Minibinder variants against a DUF4351 domain-containing protein

Target, a DUF4351 domain-containing protein from Cyanobacteriota: MNLSPAYLQQREEWRQEAKQEGRQEGRQEGQLLLITSLLEGRFGSLDAELSGAVEKIAKFPIAERSQLLLSLGSLSREELLERLRNRE

Starting minibinder: MSMEALALIQMAAALIKEEGKKIYEKLGEKETEEAAEKILDLVEEFARSGKLRTKEGMEEFKEKAREILKEALKKYEQ

Structure prediction before any mutation:
């Protein structure tokens, strides 16, 4: 029994969906890992409070997140955390 | 250019500190778009391979990102 054209098309659609999911997951995980590295470079080892900031920063609108991260070297730990509290 | 690619090139520039920031600020729109897509691909590859979770992989990422930014600036200035 030959595989039907419909079955082969469905298999290809599943492969494309898996590729797209993998790309999205890589971008999302990559953003979190880059933010983590930026905070570690500025503040050293991250405690629980700074670790929690990673996901909050990732949720910022892109322009605001980028401004924060590009200016990170001019912020103290307390200034960063105050910005996160004021954002909420 | 996707907003995700824009965010990622800005983060990559920030990781390379002053050198990355200065390059990013100098780029024209075309070169920024081209570099941002290369950075997006790099992030996807390094995140999926687990390299961004290691110190060695993150340093390799930074070096490759620096090369992408420098190449883009060179094209822009020509």

All structures and binding effects below were predicted by a model, and experiments might show otherwise.

1. Phe61Ser was made in the starting design, the first baseline (the best design so far). Phe61, in binder helix 4, lay against target Leu34. In the modelled complex, the variant bound far less favorably than the baseline. It could not be placed reliably on the target, probably because a small, polar serine could not replace the ring's hydrophobic packing.

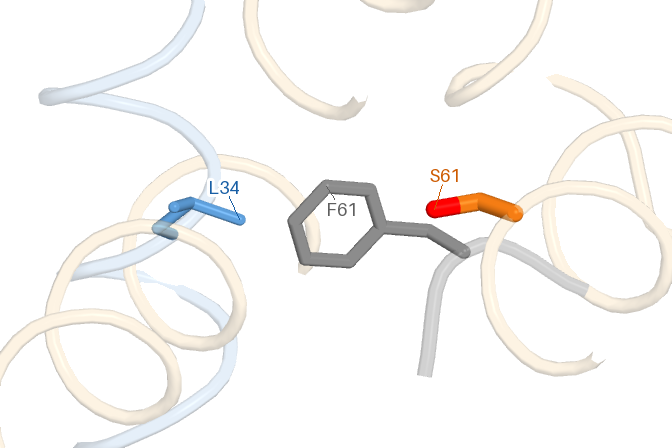
Phe61Ser overlaid on the baseline pose near target Leu34, with the old side chain in gray, the new one in orange and the target residue in blue. These views use one predicted model apiece and draw its polar contacts as dashes; the description keeps to bonds found in a majority of the models.

2. Leu8Phe enlarged a residue of binder helix 1 that touched target Gln31. It was predicted to enhance affinity over the baseline and was carried forward. Phe8 kept that contact and also reached target Arg27 and Leu34, while binder Met11 lost its packing against target Ile35 and Arg65. The broader surface covered by the ring likely outweighed that loss.

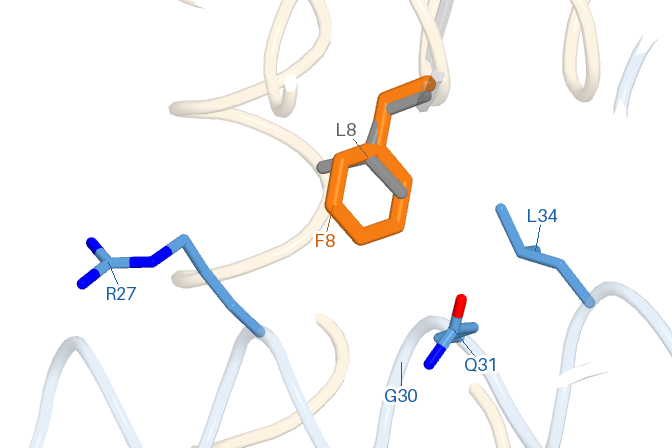
Leu8Phe with target Arg27, Gly30, Gln31 and Leu34.

3. Ala14Gly removed a methyl group in binder helix 1 that rested on target Leu38 and Leu70. Its computed effect on binding was unfavorable, and the baseline stood. Gly14 only grazed Leu38, and binder Leu52 lost its contact with target Leu34. The methyl probably filled a small hydrophobic space, and glycine may also have loosened the helix.

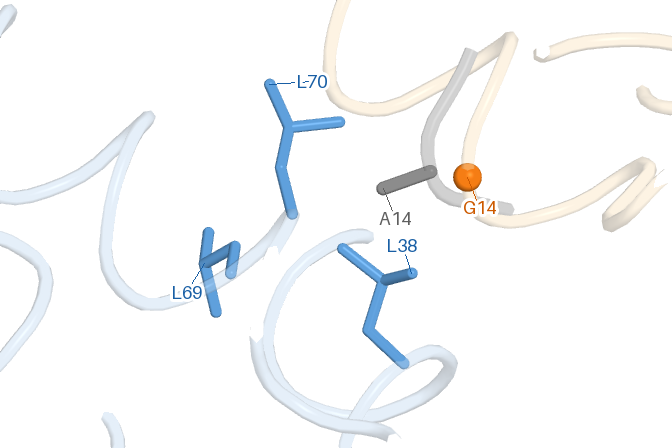
Ala14Gly with target Leu38, Leu69 and Leu70.

4. Ala47Val added bulk in binder helix 3, where alanine sat against target Gly26. The model suggested that it greatly hindered recognition of the target, and the baseline was retained. No dependable pose emerged, so there were no new contacts to explain the result. The branched side chain may have been hard to accommodate in this particular sequence background.

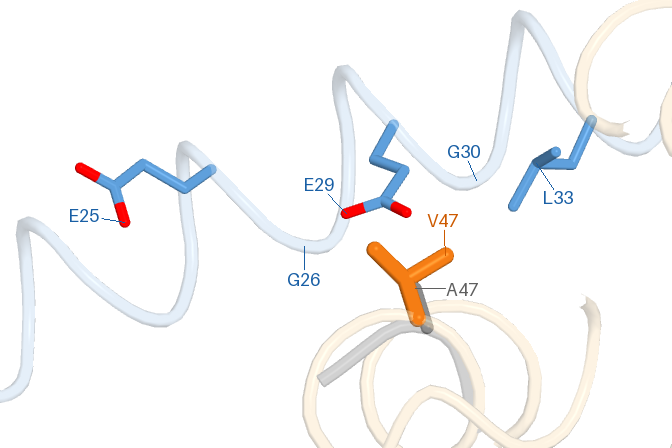
Ala47Val overlaid on the baseline pose near target Gly26, Glu29 and Gly30.

5. Leu15His+Glu44Leu+Arg48Glu altered binder helices 1 and 3. Leu15 had touched target Leu34, Ser37 and Leu38; Glu44 had lain against target Arg23 and formed a salt bridge with Arg27; Arg48 had touched target Gly22. When modelled with the target, the variant bound much less favorably than the baseline, and its placement was uncertain. A polar ring among leucines and the loss of the salt bridge were both plausible causes, but their effects could not be separated.

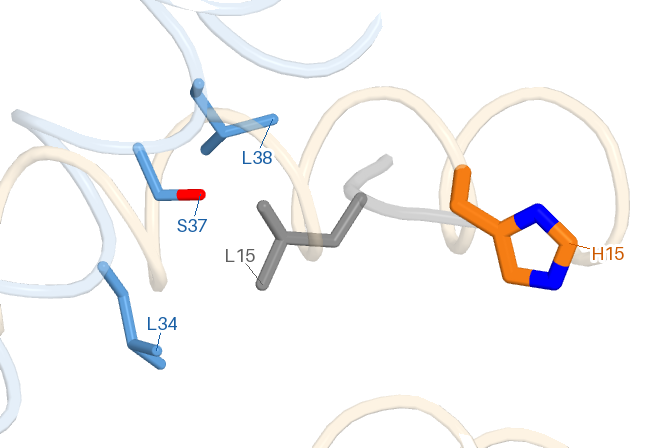
Leu15His overlaid on the baseline pose near target Leu34, Ser37 and Leu38.

6. Glu4Phe+Phe8Asn+Lys17His changed binder helix 1 and the loop after it. Glu4 had formed a salt bridge with target Arg27, Phe8 had covered target Arg27, Gln31 and Leu34, and Lys17 had brushed target Gly41. The combination was predicted to reduce affinity sharply relative to the baseline. It gave no reliable pose. Removing both a charge partner and a packing partner of Arg27 may have mattered, though no single substitution could be blamed.

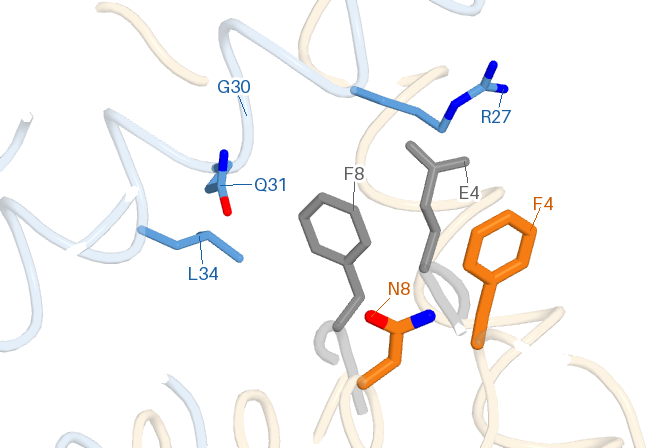
Phe8Asn and Glu4Phe overlaid on the baseline pose near target Arg27, Gln31 and Leu34.

7. Lys17Tyr put an aromatic ring in the binder loop, where lysine had only just reached target Gly41. The predicted effect on binding was strongly unfavorable, leaving the baseline in place. Tyr17 made no lasting contact with the target. Losing so faint a contact did not explain so large an effect.

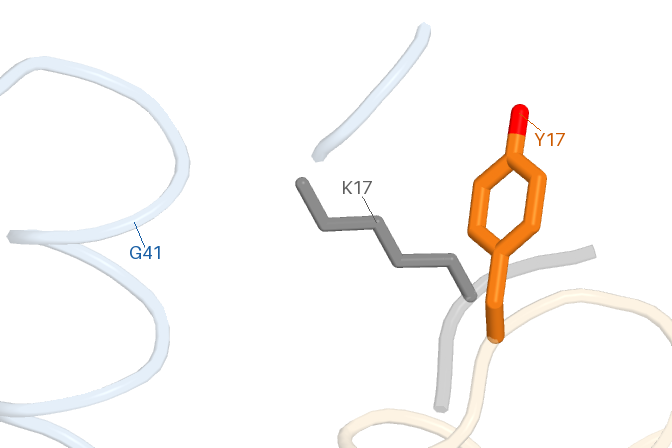
Lys17Tyr with target Gly41.

8. Ala7Gly trimmed a residue of binder helix 1 that lightly touched target Ile62 and Ser66. The model suggested that it enhanced recognition, and it joined Leu8Phe in the baseline. Gly7 lightly touched the same residues as well as target Arg65, and binder Met11 gained packing against target Gln31. Removing the methyl may have let the helix settle closer to the target.

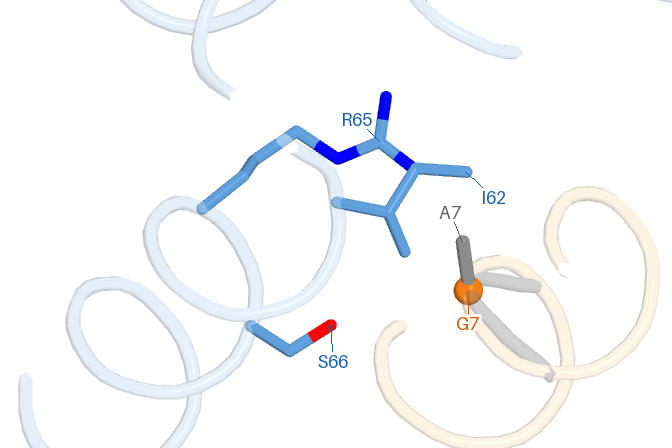
Ala7Gly with target Ile62, Arg65 and Ser66.

9. Leu15Asn placed an amide in binder helix 1, where leucine had nestled against target Leu34, Ser37 and Leu38. In the computed complex, the variant bound far less favorably than the baseline. Asn15 still touched Leu38 and formed hydrogen bonds with Ser37 and the backbone of Leu34, but binder Met11 and Leu52 lost their packing against target Leu38 and Leu34, respectively. The hydrogen bonds apparently did not repay the lost hydrophobic contact and the cost of taking an amide out of water.

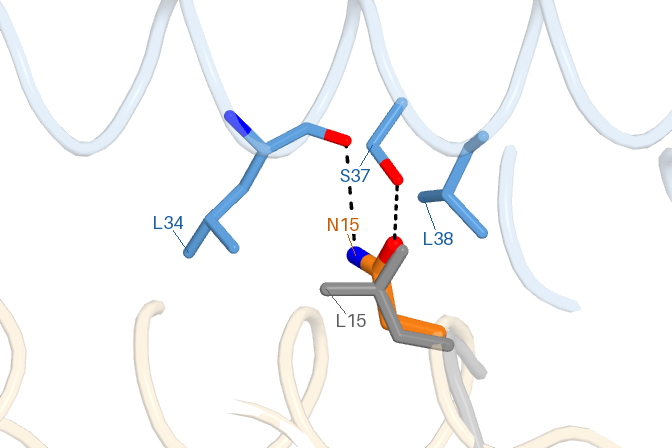
Leu15Asn with target Leu34, Ser37 and Leu38.

10. Val43Asn replaced a residue of binder helix 3 that lay over target Gly30. Compared with the baseline, it was predicted to reduce affinity greatly. The binder shifted on the target, leaving Asn43 in faint contact with target Tyr7 and Leu34, and binder Lys21 lost its hydrogen bond to the backbone of target Leu70. A polar amide probably suited the close packing over Gly30 less well than valine did.

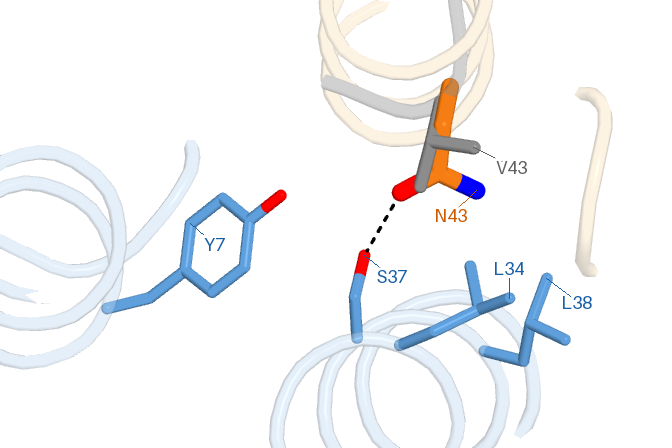
Val43Asn, with the baseline binder overlaid on the variant's pose, near target Tyr7, Leu34, Ser37 and Leu38.

11. Ala14Ile+Glu44Arg+Arg53Glu enlarged one binder side chain and reversed two charges. Ala14 in helix 1 had touched target Leu38 and Leu70, while Glu44 in helix 3 and Arg53 in the following loop had formed salt bridges with target Arg27 and Glu29, respectively. Evaluated against the baseline, the predicted effect was highly unfavorable. The model found no convincing pose. Like-charge repulsion at either former bridge or crowding by isoleucine could have been responsible.

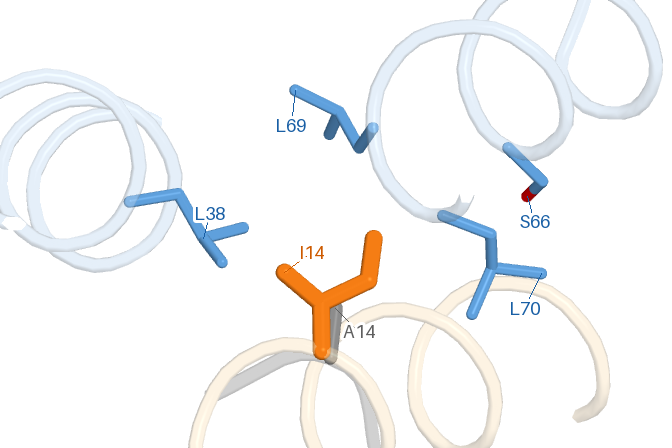
Ala14Ile overlaid on the baseline pose near target Leu38, Ser66, Leu69 and Leu70.

12. Arg48Thr shortened a residue of binder helix 3 that leaned on target Gly22. The model suggested that recognition was essentially unaffected, and the baseline kept Arg48. Thr48 only skimmed target Gly22 and Gly26, which implied that the arginine's contact had contributed little.

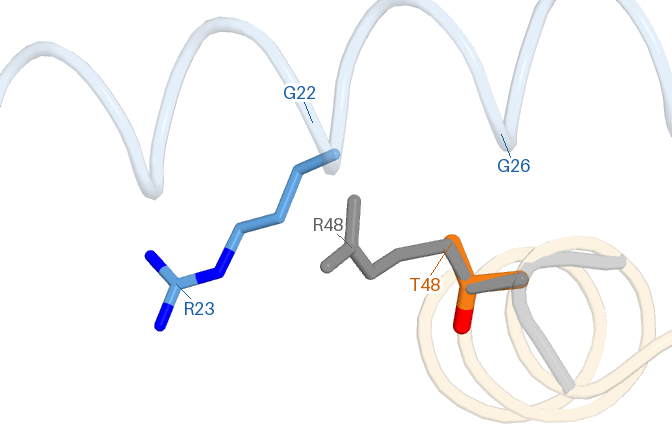
Arg48Thr with target Gly22, Arg23 and Gly26.

13. Met58Ala cut back a side chain in binder helix 4 that packed against target Leu34 and Ser37. In the modelled complex, the variant bound much less favorably than the baseline. Its position on the target could not be established. Alanine was probably too short to cover the hydrophobic surface around Leu34.

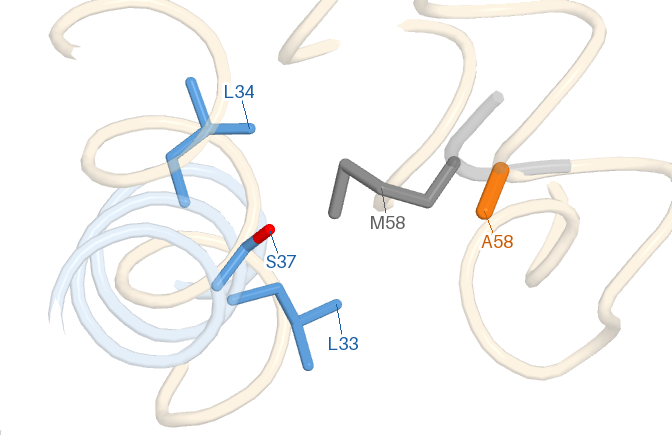
Met58Ala overlaid on the baseline pose near target Leu33, Leu34 and Ser37.

14. Arg48Lys exchanged one positive side chain for another where binder helix 3 met target Gly22. It was predicted to leave affinity about the same, and the baseline did not change. Lys48 had no persistent target contact. Together with the threonine variant, this suggested that a contact from position 48 was dispensable.

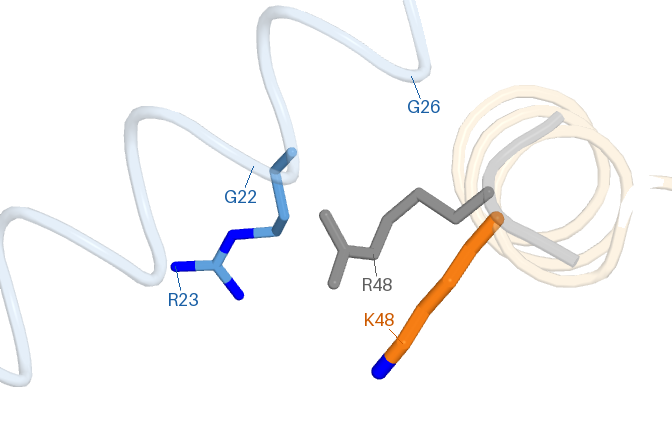
Arg48Lys with target Gly22, Arg23 and Gly26.

15. Ile9Leu+Lys21Ile+Ala47Val spanned binder helices 1, 2 and 3. Ile9 had no regular target contact, Lys21 had packed against target Leu70 and hydrogen-bonded to its backbone, and Ala47 had sat against target Gly26. The computed effect on binding was favorable, and all three substitutions entered the baseline. Leu9 likewise stayed off the target, Ile21 kept the Leu70 packing without the hydrogen bond, and Val47 touched target Gly26 and Glu29. Binder Met3 and Val43 lost their packing against target Ile62 and Gly30, respectively. Since Ala47Val alone had fared very poorly in variant 4, its effect seemed to depend on context, which now included Gly7 as well as Leu9 and Ile21. The gain could not be assigned to any one substitution.

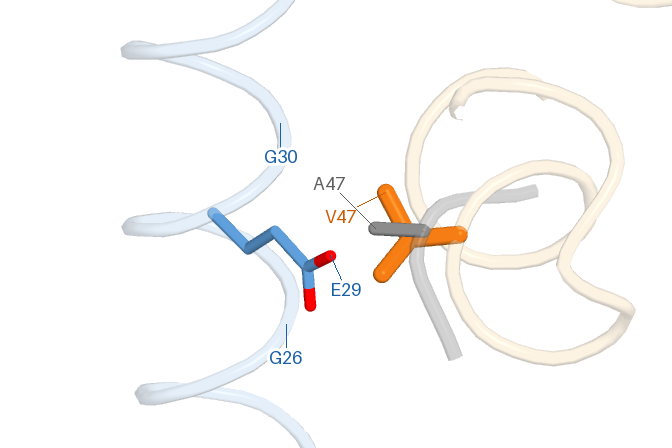
Ala47Val with target Gly26, Glu29 and Gly30.

16. Lys17Gly removed the binder loop side chain that brushed target Gly41. The model suggested no appreciable effect on recognition, and the baseline kept Lys17. Gly17 made no sustained target contact. The lysine thus appeared unnecessary, and the penalty in variant 7 more likely came from introducing tyrosine.

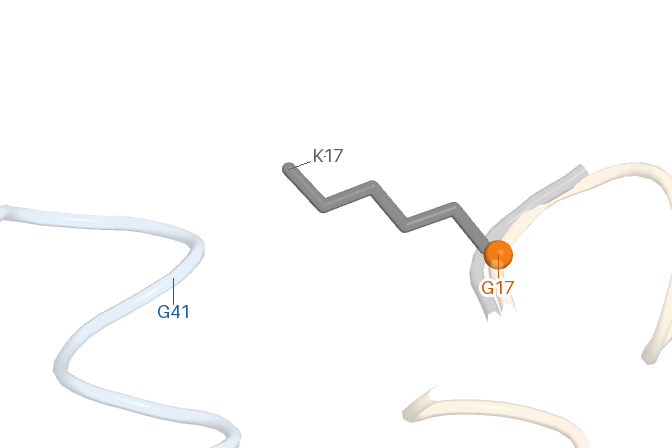
Lys17Gly with target Gly41.

The best design overall was variant 15, carrying Ala7Gly+Leu8Phe+Ile9Leu+Lys21Ile+Ala47Val. It was predicted to bind far better than the starting design, with a confidently modelled interface.

Final sequence: MSMEALGFLQMAAALIKEEGIKIYEKLGEKETEEAAEKILDLVEEFVRSGKLRTKEGMEEFKEKAREILKEALKKYEQ

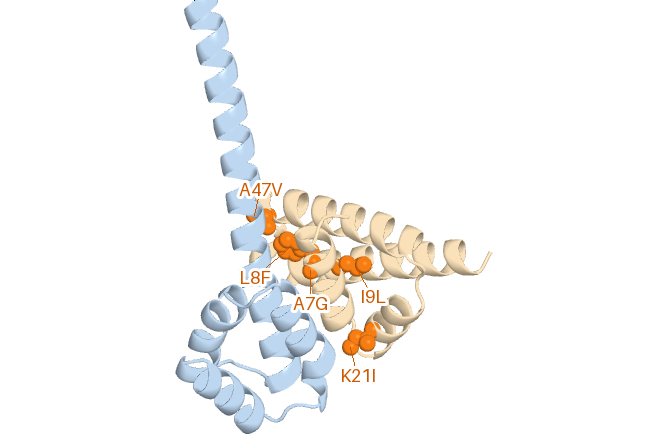
The final complex, with the target in pale blue, the binder in pale orange and the side chains that differ from the start as orange spheres.

Taken together, the predictions favored a binder that covered target Leu33, Leu34, Leu38, Leu69 and Leu70 with hydrophobic side chains. Target Leu34 was central, contacted by binder Phe8, Met11, Leu15, Leu52, Met58 and Phe61. An aromatic ring was preferred to leucine at binder position 8, and large nonpolar residues were preferred to the smaller or polar ones tried at 15, 58 and 61. Small residues suited two sites in helix 1, with glycine favored over alanine at 7 and alanine over glycine at 14.

Around this core, the favored design kept salt bridges from binder Glu4 and Glu44 to target Arg27 and from binder Arg53 to target Glu29, plus a hydrogen bond from binder Gln10 to target Ser66, although none was tested alone. Binder Ile21 and Val47 also packed against the target but were favored only as part of a combination. Position 48 tolerated threonine or lysine, and position 17 tolerated glycine. The predictions argued against tyrosine at 17, against shrinking Met58 or Phe61, and against asparagine in place of Val43 or Leu15, even where it added hydrogen bonds.